Researcher: The site on this Nudix hydrolase domain-containing protein mixes charged side chains with aromatic and aliphatic ones, many of them on loops. How does a minibinder cover the greasy parts without stranding a charge away from water?

The target is: MEKLEDLSPVSREYFRTLPRRRVAAGLVIRNNEGCVLAVKPNYKEGWLLPGGTVDPGEAPRTAARREGREELGLDIEPGALLLIAHSAFPDPVGDGLVFLYDGRSLPDDARIILQEEELTEWKFVAPSEFEEYFGSHGAVHVGSALTGLAEGRTLELEDGVELV

The starting binder, of 89 residues, is: SELADRMKDFIREVADDPDYSPEEKKETVLDALDEMPKEERKLFVGVLVDIFESLLGVSDDEKEVYVDFLQILVEKDEDGEIDFSKYFR

Computed backbone of the complex, before any changes:
């Protein structure tokens, strides 16, 4: 294949205009009681899984590991892919894909160094509290990821609804 | 927080008001943003995104007004102080 800069202007425009999706990746990190690690951003009310946007040229698994380092000061090798979720949003928000990986287990006294510019707190959240902390949409994603972990499979969701 | 709760109530009251046209709803949010301290805009974006995400799986018509509000927030962030990508993950 010729180098990209050798393509015609029409060919380069074709690749530039291809439909795109936002991609995010996150870690489902648990303690020995089955609670899931959440972080509190200083820019919104709800809590989030550790994670973030996948960078250009970066695989979602690599992004999940990078975000663990950046947000928590932890280098966690991601385990199995637990969830792939598509969420439909109108423009300019656009559709998104979320990849959630097994983030392993940590002791309750794990040494966590929060990225203080954007995160103020962390907590292990019990499943009965998922909606309170993650919101209704986030709770479905976290709960589904735990189902995937327990059943040894990857769940596929569209707008919070599991596909077969 | 108490401020986030008031923002949530405001957004829902404007969005659901049957006496307002879509343009009047947008103007109401724009006026509120003009009076709001700039440091509070990040929280307002977060509250709006949380509301929008609570509506996933609901018809696009119900979500349209919240997309309009997000567009206003993007346009008012003229100096690029808000990284909107952090709100969608």

Modeller: Each mutant is compared with the baseline, the best design so far. The structures and binding effects are computed rather than measured, and may be mistaken.

Researcher: What happens with L70S and Y87D in the binder?

Modeller: L70, in helix 4, grazes target V93, and Y87, in the tail loop, rests on target Y43. The mutant scores far below the start and has no reliable pose. Losing two hydrophobic side chains may cost both folding and contact, but their effects cannot be separated.

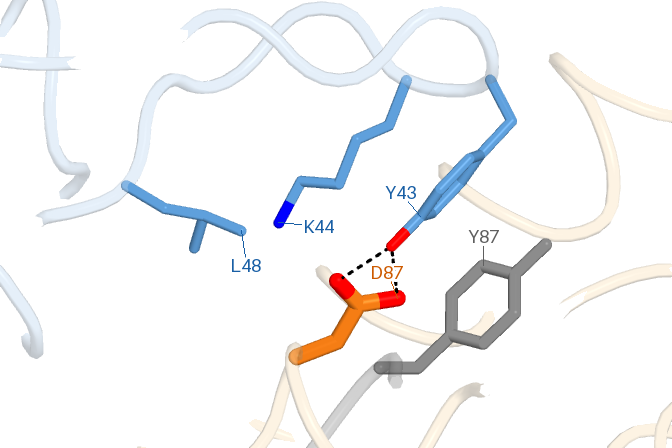
Y87D near target Y43, K44 and L48, with the old side chain gray, the new one orange and target residues blue. Dashes in these pictures mark polar contacts in a single prediction; the discussion ignores those that don't recur across predictions.

Researcher: And D50W with L56N?

Modeller: D50, in helix 3, forms a salt bridge with target K44, while loop residue L56 touches target F89 and H137. This pair is predicted to bind worse. Its placement is uncertain, and losing either the charge pair or the greasy contact could be responsible.

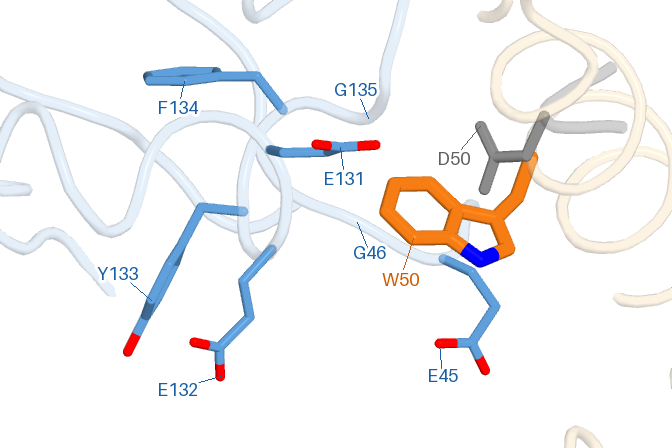
D50W near target E45, G46 and E131 through G135.

Researcher: What about the charge reversals K42E and E64K?

Modeller: K42, in helix 3, lies against target Y43, and E64, in helix 4, has no lasting target contact. Together they give a predicted gain and become the baseline. E42 only brushes target Y43, while K64 reaches target P90. Binder V49 and D50 settle against target K44, and D50 hydrogen-bonds to the backbone of target E45, though some packing on target F89, H137 and E118 is lost. The shifted fit may help, but neither substitution can be credited alone.

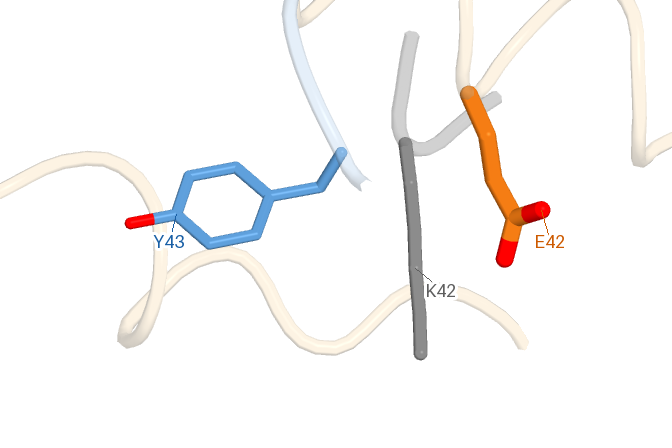
K42E beside target Y43.

Researcher: How do L56T and Q71Y fare?

Modeller: L56 now touches target S136 and H137, and Q71, in helix 4, meets target P92. The mutant is inferior by the score. Y71 keeps its partner, but T56 retains only target S136. Threonine may be too short or polar here, although the tyrosine could also be at fault.

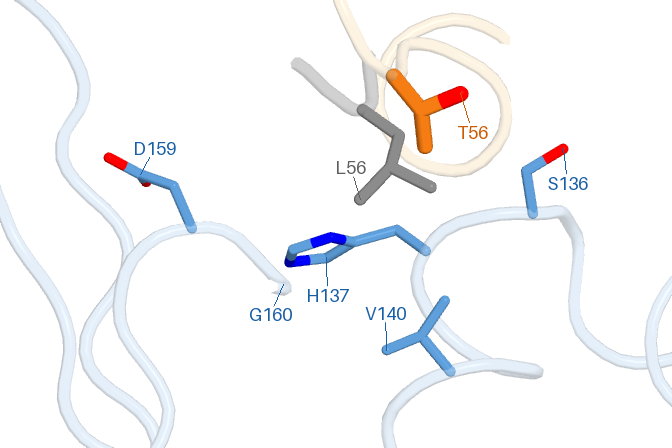
L56T near target S136, H137 and D159.

Researcher: What does R89F do at the binder's C-terminus?

Modeller: R89 touches target L48, hydrogen-bonds to the backbone of target G51 and pairs with target E71. The mutant is expected to be a weaker binder. The ring nestles among target A24, A25, G26, L49, G51 and L100, but that packing apparently cannot repay the lost hydrogen bond and salt bridge.

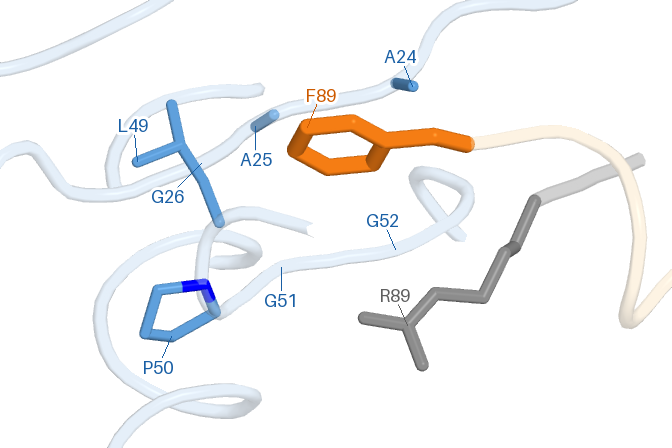
R89F among target A24 through G26 and L49 through G52.

Researcher: And L43F with E53Y, both in helix 3?

Modeller: L43 has no regular target partner, and E53 shares a backbone-to-backbone hydrogen bond with target H137. The mutant scores above the baseline, so both substitutions carry forward. F43 lies against target Y43 and K44, and Y53 against target F89 and H137. Binder S1, L56 and Y87 gain contacts with target E45, D159 and K44 respectively, while the recently gained contacts of binder V49 and D50 disappear. Rings plausibly suit these two aromatic patches, though each one's share is unknown.

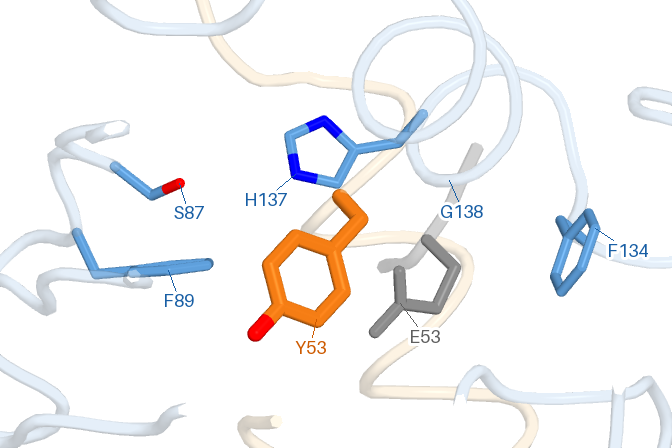
E53Y near target S87, F89, F134 and H137.

Researcher: What about F88V in the tail?

Modeller: F88 sits against target R22 and V93. This is a large predicted loss, and no dependable pose emerges. A flat ring can lie along both arginine and valine, and a short, branched side chain may fit that space poorly.

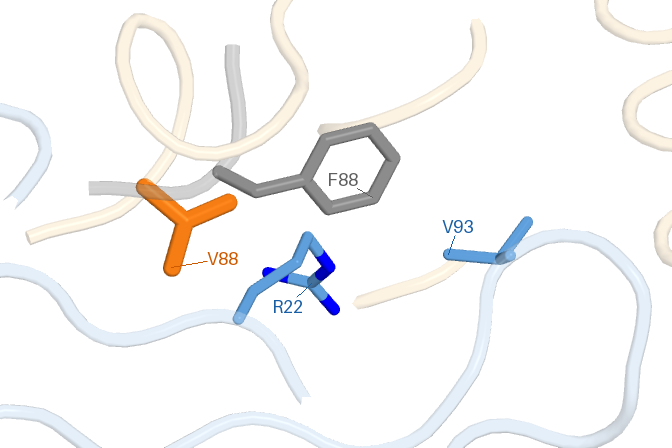
F88V beside target R22 and V93.

Researcher: And E62K in helix 4?

Modeller: E62 makes no persistent contact with the target. The mutant is predicted to bind better and becomes the baseline. K62 makes none either, so contacts do not explain the result. Longer-range electrostatics on this acidic binder is one possibility.

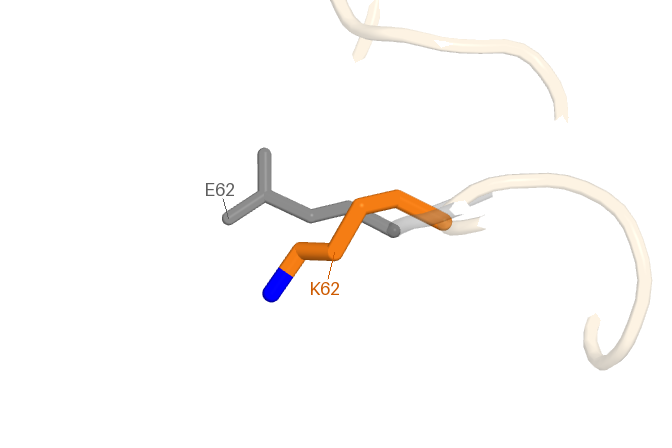
E62K, with no target residue close enough to be drawn.

Researcher: What does S1K do at the N-terminus?

Modeller: S1 hydrogen-bonds to target E45 through both backbone and side chain. The mutant scores below the baseline. K1 keeps only the backbone bond, suggesting that a short, well-placed hydroxyl serves this glutamate better than a long, flexible positive side chain.

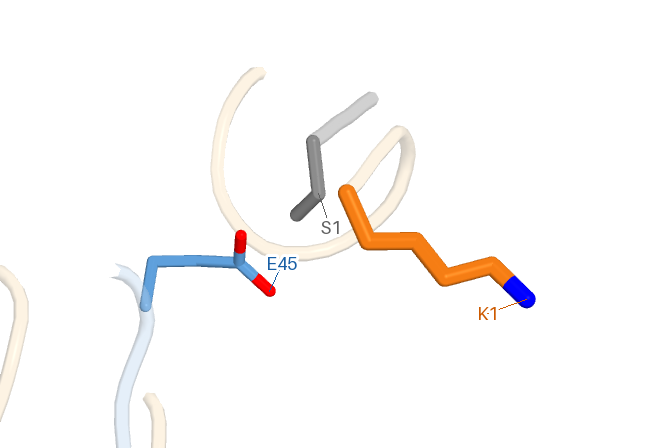
S1K beside target E45.

Researcher: How about Y87M?

Modeller: Y87 now leans on target Y43 and K44. The mutant is expected to be a much weaker binder. Methionine touches the same residues, so the partners alone give no explanation. The rigid ring or its hydroxyl may supply something a flexible chain cannot.

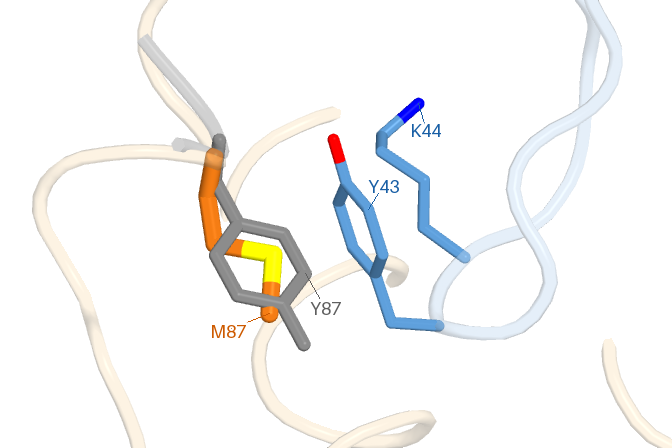
Y87M beside target Y43 and K44.

Researcher: And F52L in helix 3?

Modeller: F52 presses against target F89. The mutant is superior by the score, and L52 joins the baseline. Leucine keeps that contact, so a ring seems unnecessary here. Perhaps the smaller side chain fits more easily or favors the helix.

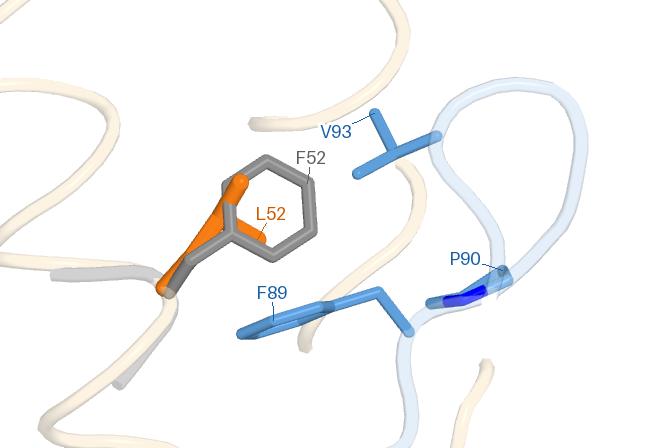
F52L near target F89, P90 and V93.

Researcher: What happens with A4Y in helix 1?

Modeller: A4 touches target E45. The mutant scores about level with the baseline, so alanine stays. Y4 keeps the contact, while binder F43 loses target Y43 and binder D50 loses its salt bridge to target K44. Any benefit from the ring may be offset by those losses.

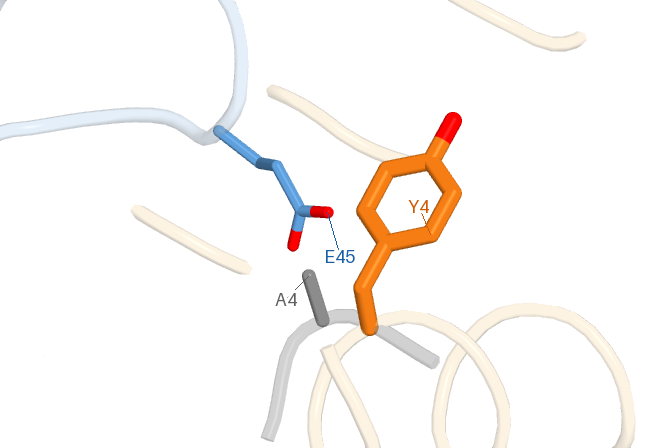
A4Y beside target E45.

Researcher: And D60N in helix 4?

Modeller: D60 rests on target P90. Predicted binding is essentially unchanged, and aspartate is retained. The similarly shaped asparagine makes the same contact, which suggests the charge matters little.

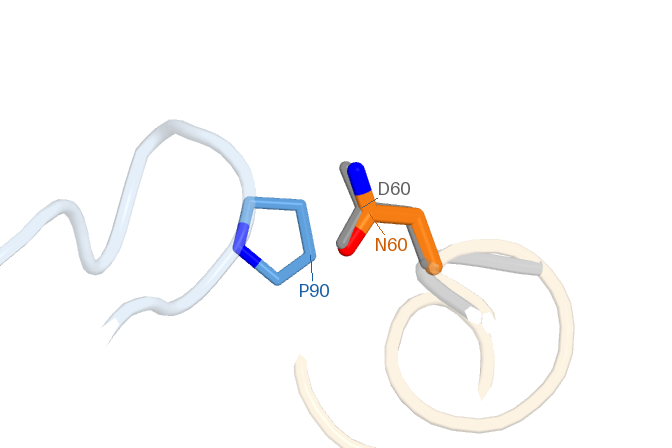
D60N beside target P90.

Researcher: What about L52P?

Modeller: L52 meets target F89 from helix 3. The mutant is predicted to bind far worse and cannot be placed with confidence. Proline lacks the backbone hydrogen-bond donor that leucine and phenylalanine both offer, so it probably distorts the helix.

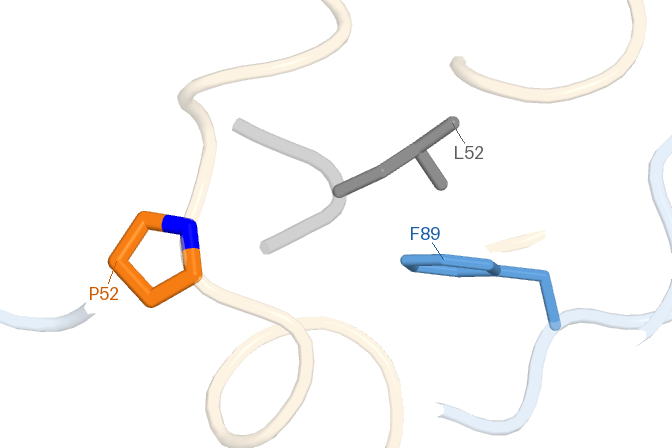
L52P, laid onto the earlier design's pose, beside target F89.

Researcher: How does Y87W fare?

Modeller: Y87 still contacts target Y43 and K44. The substitution is a predicted loss, though a smaller one than with methionine. Tryptophan keeps both partners. An aromatic ring may therefore help, with tyrosine's size or hydroxyl fitting best.

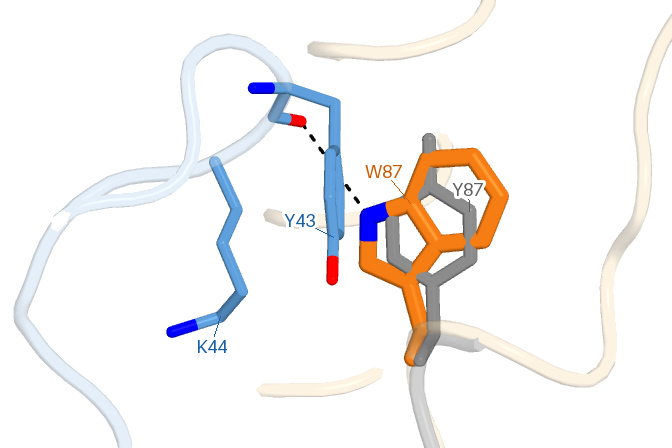
Y87W beside target Y43 and K44.

Researcher: And F88A?

Modeller: F88 now touches target R22, F89 and V93. The mutant scores below the baseline. The alanine only skims target R22, A24 and T53. The backbones of binder S85 and K86 gain hydrogen bonds to target T53 and Y43, but K86 loses its salt bridge to target E118, and binder D83 brings a like charge near that glutamate. The ring probably positions the tail. Valine fares worse against its own baseline, so size alone is unlikely to be the explanation.

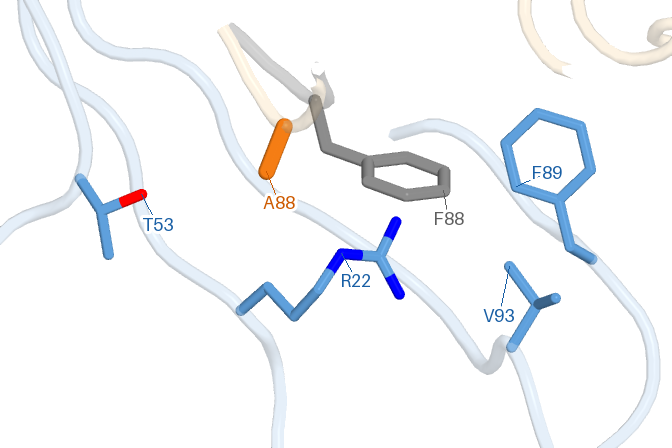
F88A near target R22, T53, F89 and V93.

Researcher: Which design is best overall?

Modeller: The one carrying K42E, L43F, F52L, E53Y, E62K and E64K. It is predicted to bind far better than the start, with a confidently modelled interface.

Its sequence is: SELADRMKDFIREVADDPDYSPEEKKETVLDALDEMPKEEREFFVGVLVDILYSLLGVSDDKKKVYVDFLQILVEKDEDGEIDFSKYFR

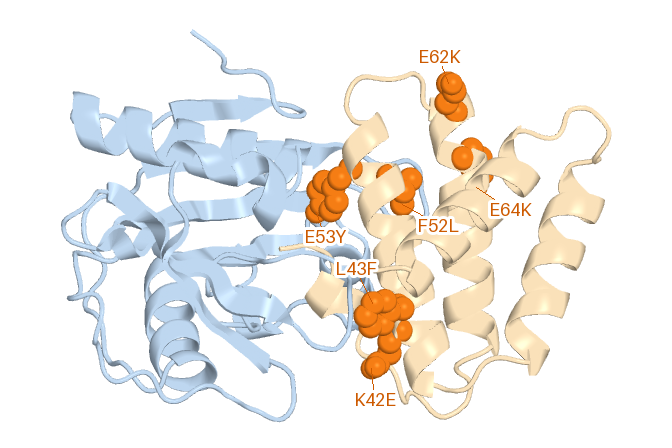
The final complex, with the target pale blue, the binder pale orange and side chains that differ from the start as orange spheres.

Researcher: So what does this target want from a binder?

Modeller: In the binder's tail, the predictions favor tyrosine at 87 against target Y43 and K44, phenylalanine at 88 against target R22, F89 and V93, and arginine at 89 to reach target E71 and the nearby backbone. On helix 3, they favor leucine at 52 against target F89, and aromatic residues at 43 and 53, judged only as a pair. Serine at 1 suits target E45. Lysine at 62 and the paired reversals at 42 and 64 are also favored, for less clear reasons.

Binder D50 and L56 seem worth keeping, though that evidence comes from double mutants. The predictions argue against proline at 52, replacing the tail's rings, and trading the terminal arginine's polar bonds for hydrophobic packing.